# A nanobody against a mussel vitellogenin: design review

## The target and its site

The target is vitellogenin, an egg-yolk precursor protein, from the mussel *Dreissena polymorpha*; the stretch used here may be a single domain. The binder is a 113-residue nanobody. Residues are numbered sequentially along each chain, not by an antibody scheme.

Target sequence: MWQEDPNKVFTVRGKSVQNVKISSDSKECSIAAICVLPDRQVLVADNNNENIKLLDQQYQVVSHWNATTWPWAMCQISASEVAVTLENGYIHEVQFIKVNNRQLVTVKNLKLRHTCNGIACHEGDLYITADTALFKYTLNGKQVSKMYEDTSDSYTGLCKNDIILISSG

The nanobody sits on a surface built from strands and loops. Two target tryptophans, W70 and W72, lie near its middle. Around them are the acidic residues E50 and E87, the polar loop residues K27, N47 and N48, and a further patch that includes T115, N117 and D131.

Starting binder sequence: QVQLQESGGGLVQPGGSLRLSCAASGTILKFRIMGWYRQAPGKERELVASINNGHSAYYAESVEGRFTISRDNVKNTLYLQMNSLKPEDTAMYYCRDINYRSWGQGTQVTVSS

The predicted pose of the binder on its target:
Amino acid sequence: MWQEDPNKVFTVRGKSVQNVKISSDSKECSIAAICVLPDRQVLVADNNNENIKLLDQQYQVVSHWNATTWPWAMCQISASEVAVTLENGYIHEVQFIKVNNRQLVTVKNLKLRHTCNGIACHEGDLYITADTALFKYTLNGKQVSKMYEDTSDSYTGLCKNDIILISSG
Amino acid sequence: QVQLQESGGGLVQPGGSLRLSCAASGTILKFRIMGWYRQAPGKERELVASINNGHSAYYAESVEGRFTISRDNVKNTLYLQMNSLKPEDTAMYYCRDINYRSWGQGTQVTVSS
Repeated sequence: MWQEDPNKVFTVRGKSVQNVKISSDSKECSIAAICVLPDRQVLVADNNNENIKLLDQQYQVVSHWNATTWPWAMCQISASEVAVTLENGYIHEVQFIKVNNRQLVTVKNLKLRHTCNGIACHEGDLYITADTALFKYTLNGKQVSKMYEDTSDSYTGLCKNDIILISSG
Repeated sequence: QVQLQESGGGLVQPGGSLRLSCAASGTILKFRIMGWYRQAPGKERELVASINNGHSAYYAESVEGRFTISRDNVKNTLYLQMNSLKPEDTAMYYCRDINYRSWGQGTQVTVSS
């Protein structure tokens, strides 16, 4: 009788480490998010130094953008545009930035009336998590709905660690 | 189950110092954006200071230069060092993850001659 090998393990192939520190960084880098663009450039959110770094296809830092506070999560809006959550307990913002000629350019900024942990973009809408709540916004910043809220007083960690997976069906 | 216990408040004269502590269980503070908040009589709660998971800190304008937020990862404890205290710093002080909805009992700080 044949049986599958119960000990087969899939492993990560390859490992590399890249130092993304730039001369203007005054603190240890603390990377909160990474976004790989279709052209294989990479955006890296450095929470501690309050910036976004643009890496080329050889993972060299070629540009950066200074945020108003701590960047937290990113999602891709288009081939060259991302949205970044900025959050410190007082500031609650979503910043849109675009890559143009290996430079980071601001597009627009949304100010929210709630905390913003995670973010995803699906079919032209933004989905933003705030602890146990999920909010839907248009790309122009209009709140469409509060789609979910768990009012239980619990630190489950689910919303803090969740990647928003939205299926349109 | 997460529990946060504030302590270290008391009565102090203007210009004095206090160090507030926030002992945590059921969560690991170094993975959280933690904040100290205060509520003076008749006022809304306000964020006084916050600290990210990489040691960067934010301070309200009214306390910058006088207060220092810090975290001891070994003791899983959050601190607020308060120097050059003023009567307007009189409030109930609370520690919290910035995403929390509920509040603990807090610790009272009273600054008066």

Structures and outcomes alike are computed: the shifts in binding described below are a model's predictions, and nobody has observed them in an experiment. Each round applies a few swaps to the baseline, the best design so far.

## CDR1 and CDR2 over the tryptophans

The first round combines I33->L in CDR1 with N52->L in CDR2. Computed binding goes down, and the baseline stays as it is. In the starting design, the binder's I33 rests against the target's W70 and W72, while N52 hydrogen-bonds to N47 and touches W70. L33 keeps both tryptophans and reaches E87 and N88 as well. L52 touches N47, W70 and W72 but loses the hydrogen bond. Leucine's nonpolar side chain cannot replace that bond, which may be part of the cost.

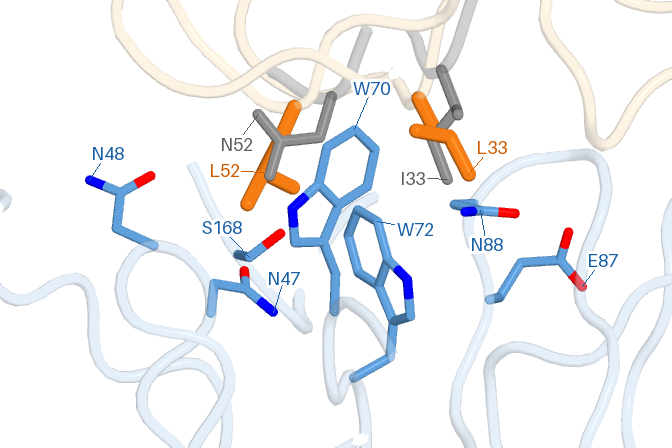
Close-up of I33->L and N52->L near target residues N47, W70, W72, E87 and N88, with the old side chains in gray, the new ones in orange and the target in blue. Here and below, any dashes link polar atoms that lie close in one sampled model; only those that persist from model to model count as bonds in the text.

Round two pairs R32->K in CDR1 with I51->V in CDR2. The pair is predicted to strengthen binding, and it becomes the new baseline. R32 has no lasting contact with the target, whereas K32 lies along W72. V51 grazes W70 much as I51 did. The binder's I33 now also reaches E87 and N88, although N52 and S56 each give up a hydrogen bond. The new lysine contact probably helps, but the two swaps are not separated.

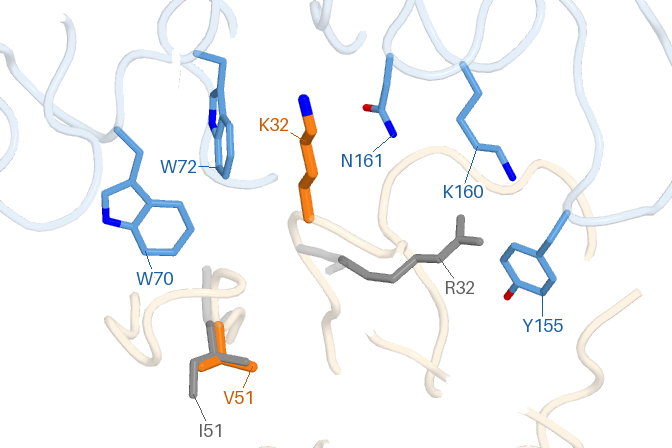
Close-up of R32->K and I51->V, with target residues W70, W72 and Y155 among those drawn.

## The outer edge and the N47–N48 loop

The next round takes F31->V in CDR1 and R101->L in CDR3. The predicted effect is neutral, so neither swap is carried forward. F31 loses its contact with the target's Y155. R101 gives up a salt bridge with E149 and a contact with T151, and L101 touches D131 instead. Since leucine has no charge to offer E149, the salt bridge may contribute little here, unless the partner swap hides its loss.

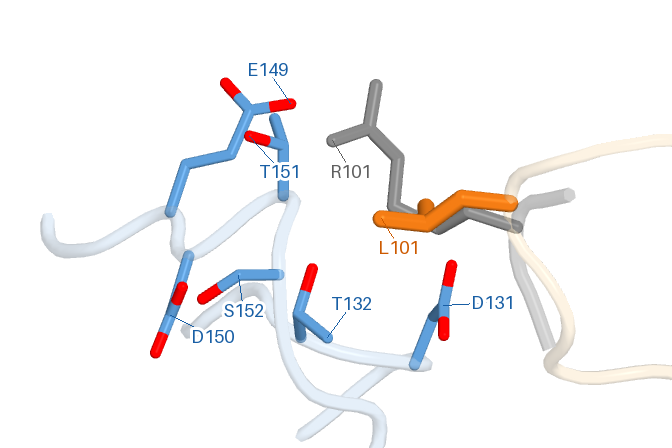
Close-up of R101->L, with target residues D131, E149 and T151 among those drawn.

Round four tries N52->K in CDR2 with D97->S in CDR3. Binding is predicted to hold about level, and the baseline is unchanged. In the current baseline N52 hydrogen-bonds to the target's N48 and touches W70 and W72. K52 keeps all of that and adds a hydrogen bond to N47, while the backbone of the binder's G54 loses its own bond to N48. S97 drops only a faint contact with Y155. Lysine is longer but still polar, which probably lets it serve this loop as asparagine does.

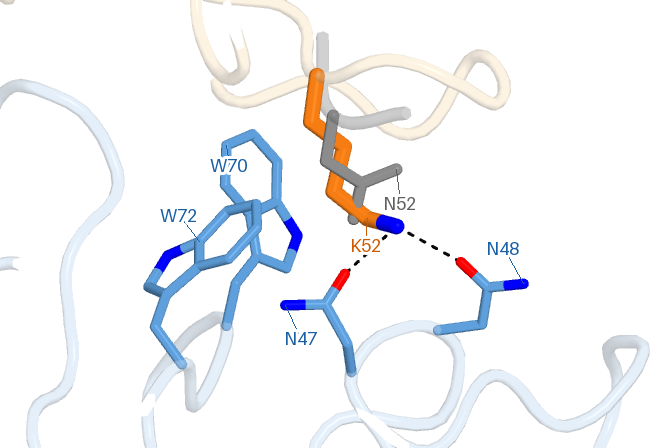
Close-up of N52->K beside target residues N47, N48, W70 and W72.

## Polar positions from CDR2 to CDR3

Round five makes three swaps: N52->D and S56->V in CDR2, and N99->D in CDR3. The set is predicted to be strongly deleterious and is dropped. The baseline's N52 bonds to N48, S56 bonds to K27 and N48, and N99 bonds to T115 and N117 while touching D131. The model cannot place the variant reliably, so its new contacts can't be read. One plausible problem is charge, because D99 would bring a second acid close to the target's D131.

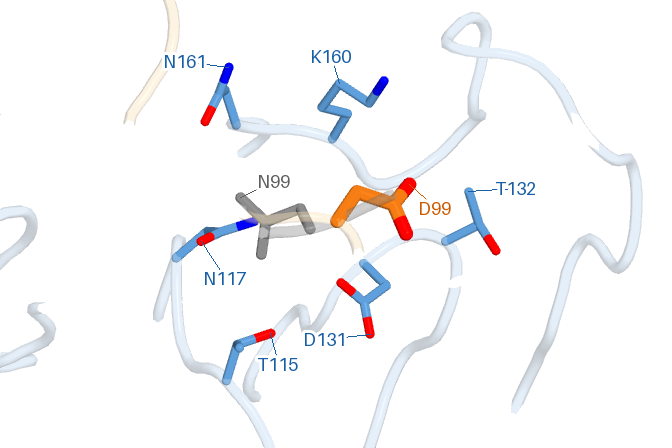
Close-up of N99->D laid onto the earlier design's pose, with target residues T115, N117 and D131 among those drawn.

Another triple follows: I33->V in CDR1, with S56->R and Y58->T in CDR2. It is expected to be a much weaker binder, and the baseline stands. V33 keeps W70 and W72 but loses E87 and N88, as might be expected of a shorter side chain. R56 gains a salt bridge with the target's E50 but loses the serine's hydrogen bonds to K27 and N48. T58 still touches W70, N88 and Y90, as Y58 did. Elsewhere, K32 comes away from W72. The round cannot say which swap costs most.

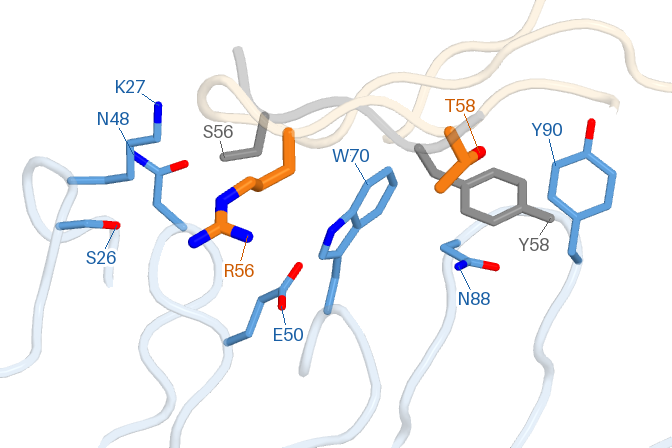
Close-up of S56->R and Y58->T, with target residues K27, N48, E50, W70, N88 and Y90 among those drawn.

Round seven replaces two neighbors in CDR2, S56->P and A57->E. Computed binding falls a long way, and the pair is set aside. S56 normally bonds to K27 and N48 and rests against W70, while A57 only grazes W70. Once more the model offers no trustworthy placement for the variant. Proline's side chain has no polar group to stand in for serine's, which may matter here, though E57 could be just as much to blame.

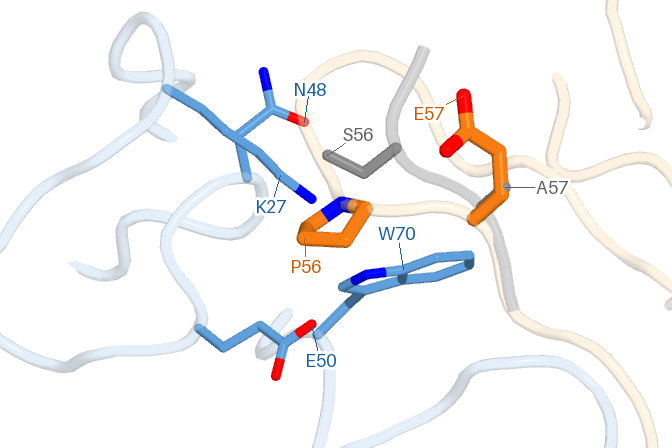
Close-up of S56->P and A57->E laid onto the earlier design's pose, with target residues K27, N48, E50 and W70.

## The CDR3 tip near E87, N117 and D131

This round changes two CDR3 residues, N99->F and R101->S. The predicted effect is positive, and both swaps enter the baseline. F99 gives up N99's hydrogen bonds to T115 and N117 and its contact with D131, but now lies against W72, E87 and N117. S101 loses the salt bridge with E149 and hydrogen-bonds to D131 instead. The nonpolar contact between F99 and W72 is a likely source of the gain, though S101 may share in it.

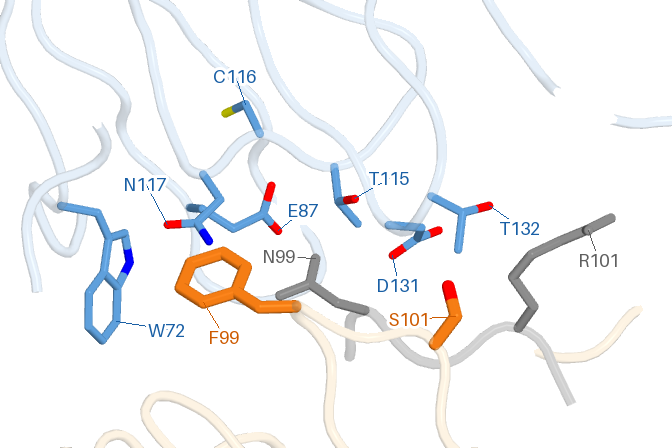
Close-up of N99->F and R101->S, with target residues W72, E87, N117 and D131 among those drawn.

## CDR2 beside E50, and CDR1 beside W72

Round nine brings S56->N and Y58->R, both in CDR2. Binding is predicted to stay about where it was, so the baseline does not move. N56 keeps the bonds to K27 and N48. R58 keeps Y58's contacts with W70, N88 and Y90 and adds a salt bridge with the target's E50. K32 also gains a hydrogen bond to N117, but N52 loses its bond to N48, and S50 and I98 each lose a contact. The new charge pairing may simply be offset by those losses.

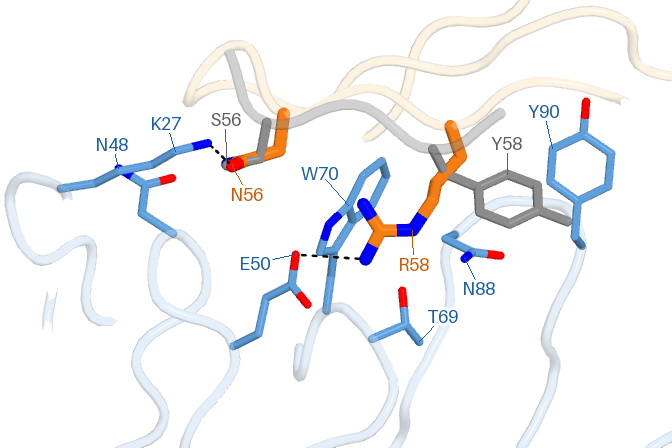
Close-up of S56->N and Y58->R, with target residues K27, N48, E50, W70, N88 and Y90 among those drawn.

Next come K32->V in CDR1 and N53->F in CDR2. The pair is predicted to weaken binding severely, and it is not kept. V32 loses K32's contact with W72, while F53 settles against that same tryptophan, which N53 only grazed. The binder's N52 also loses its bond to N48 and its contact with W72. Valine has neither lysine's length nor its charge, a plausible part of the penalty, but the bulky F53 cannot be cleared.

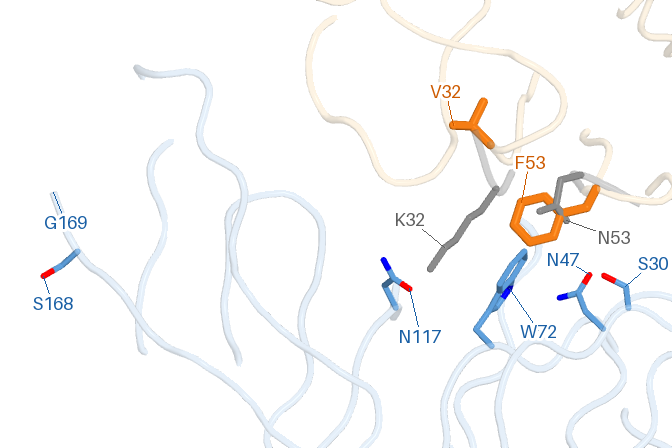
Close-up of K32->V and N53->F, with target residues N47, W72 and N117 among those drawn.

Round eleven uses three CDR2 swaps: G54->N, S56->N and Y58->R. The triple is expected to be a stronger binder, and it becomes the baseline. N56 and R58 make the same main contacts as in round nine, including the salt bridge with E50. What differs is N54, which hydrogen-bonds to the target's S30 and N47 and touches N48, in place of a backbone bond from G54 to N48. Since the other two swaps alone were neutral from the same baseline, the gain appears to come from adding G54->N. Glycine has no side chain, so asparagine's polar one is the likely reason. Whether it would work without its partners is untested.

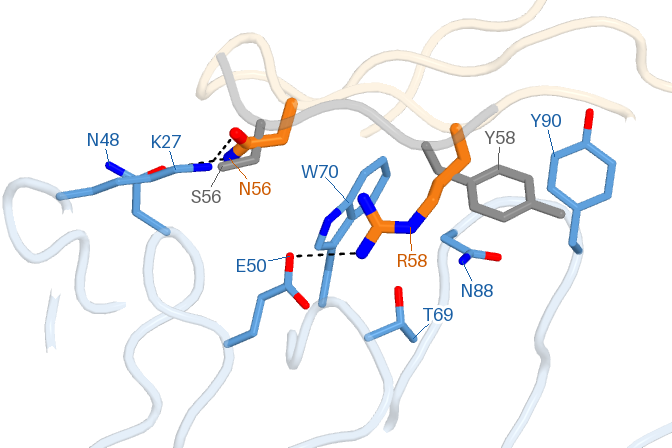
Close-up of S56->N and Y58->R, with target residues K27, N48, E50, W70, N88 and Y90 among those drawn.

## CDR3 and its CDR2 neighbors

Round twelve tests Y59->F in CDR2 and F99->W in CDR3. The pair is predicted to be neutral, and the baseline is kept. Residue 59 grazes the target's Y90 either way. In this baseline F99 touches E87, T115 and N117; W99 keeps N117, gains W72 and adds a backbone hydrogen bond to N117, while K32 loses its own bond to N117. Both side chains are large and aromatic, which probably explains why one can replace the other.

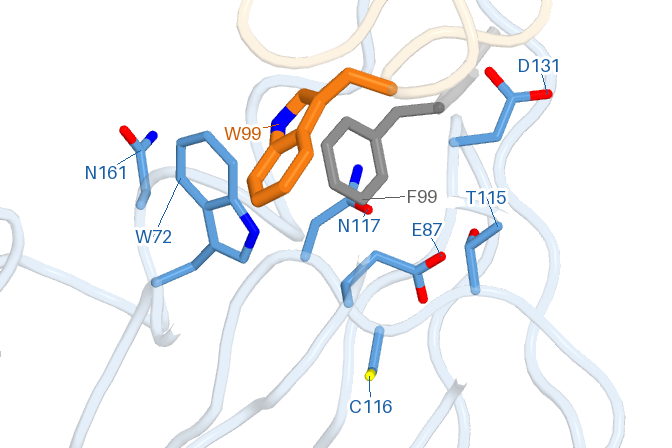
Close-up of F99->W, with target residues W72, E87, T115 and N117 among those drawn.

The following round joins R58->N in CDR2 with I98->L in CDR3. Computed binding goes down, and the baseline holds. N58 loses the salt bridge with E50 along with W70 and N88, and keeps only Y90. L98 trades I98's contact with E87 for faint ones with N88, G89, T115 and D131. Asparagine is shorter than arginine and uncharged, so it cannot pair with E50, a likely though unisolated cause.

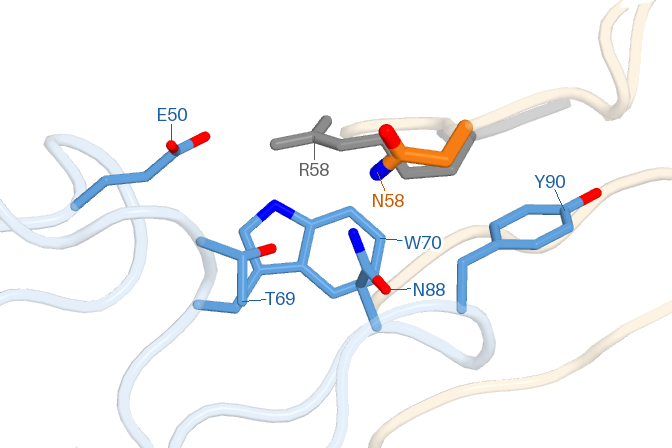
Close-up of R58->N beside target residues E50, T69, W70, N88 and Y90.

Round fourteen has N53->I in CDR2 and F99->L in CDR3. No real change in binding is predicted, and nothing is carried forward. I53 loses only faint contacts with N47 and W72. L99 keeps N117, loses E87 and T115, and forms a backbone-to-backbone hydrogen bond with D131. Leucine is nonpolar but not aromatic, so the aromatic ring itself may not be essential at position 99.

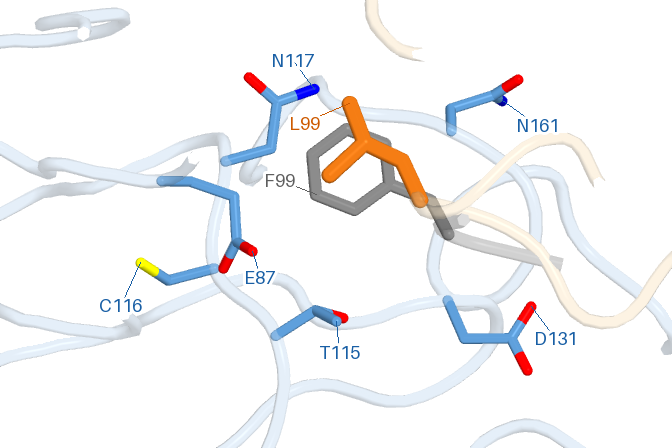
Close-up of F99->L, with target residues E87, T115, N117 and D131 among those drawn.

Round fifteen swaps S50->T and R58->K, both in CDR2. The predicted effect is again neutral, and the baseline remains. T50 keeps the side-chain hydrogen bond to the backbone of the target's N88. K58 keeps the salt bridge with E50 and the contacts with W70, N88 and Y90. Lysine carries the same positive charge as arginine, which fits the level result.

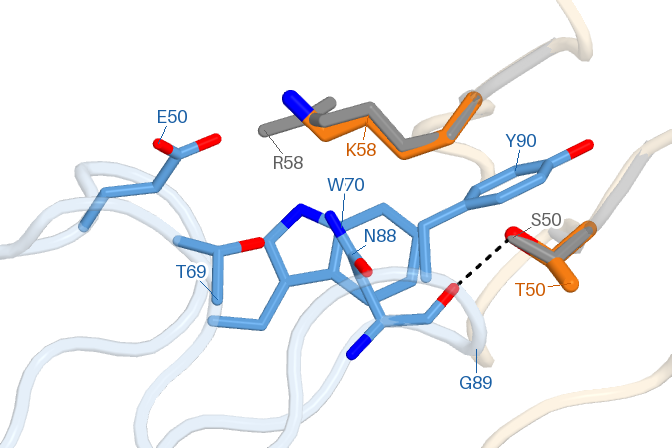
Close-up of S50->T and R58->K, with target residues E50, W70, N88 and Y90 among those drawn.

## The complete design

The best design is the baseline set in round eleven. It differs from the start by R32->K, I51->V, G54->N, S56->N, Y58->R, N99->F and R101->S, and it is predicted to bind far more strongly than the starting nanobody.

Final binder sequence: QVQLQESGGGLVQPGGSLRLSCAASGTILKFKIMGWYRQAPGKERELVASVNNNHNARYAESVEGRFTISRDNVKNTLYLQMNSLKPEDTAMYYCRDIFYSSWGQGTQVTVSS

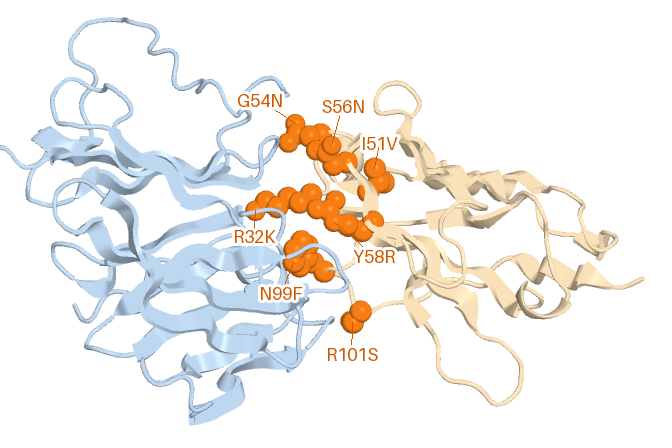
The whole final complex, with the target in pale blue, the binder in pale orange and the side chains that differ from the start as orange spheres.

## What this target wants from a binder

The predictions favor a nonpolar center with polar and positively charged surroundings. At the center, I33 covers W70 and W72; both replacements, leucine and valine, came in losing rounds, so isoleucine is the safer choice, though neither was tested alone. Beside it, position 32 favors lysine against W72, and the uncharged valine came in a heavily losing pair.

Toward K27, N47 and N48, small polar side chains look best. Asparagine at 54 has the clearest support of any swap. Serine and asparagine both serve at 56, while valine, arginine and proline there all came in heavily losing rounds. Position 52 accepts asparagine or lysine; leucine and aspartate appeared only in losing sets.

Facing E50, position 58 suits arginine or lysine, but a salt bridge there is no guarantee of a gain: R58 arrived in a neutral pair, and an arginine at 56 also reached E50 in a round that lost badly. At 99, a large nonpolar side chain is favored, with phenylalanine, tryptophan and leucine predicted to be about equal. The salt bridge from R101 to E149 seems dispensable.

The main thing to avoid is added negative charge near this acidic surface. Every round that introduced an aspartate or glutamate lost heavily, though always alongside other swaps, so that remains a caution and not a proven rule.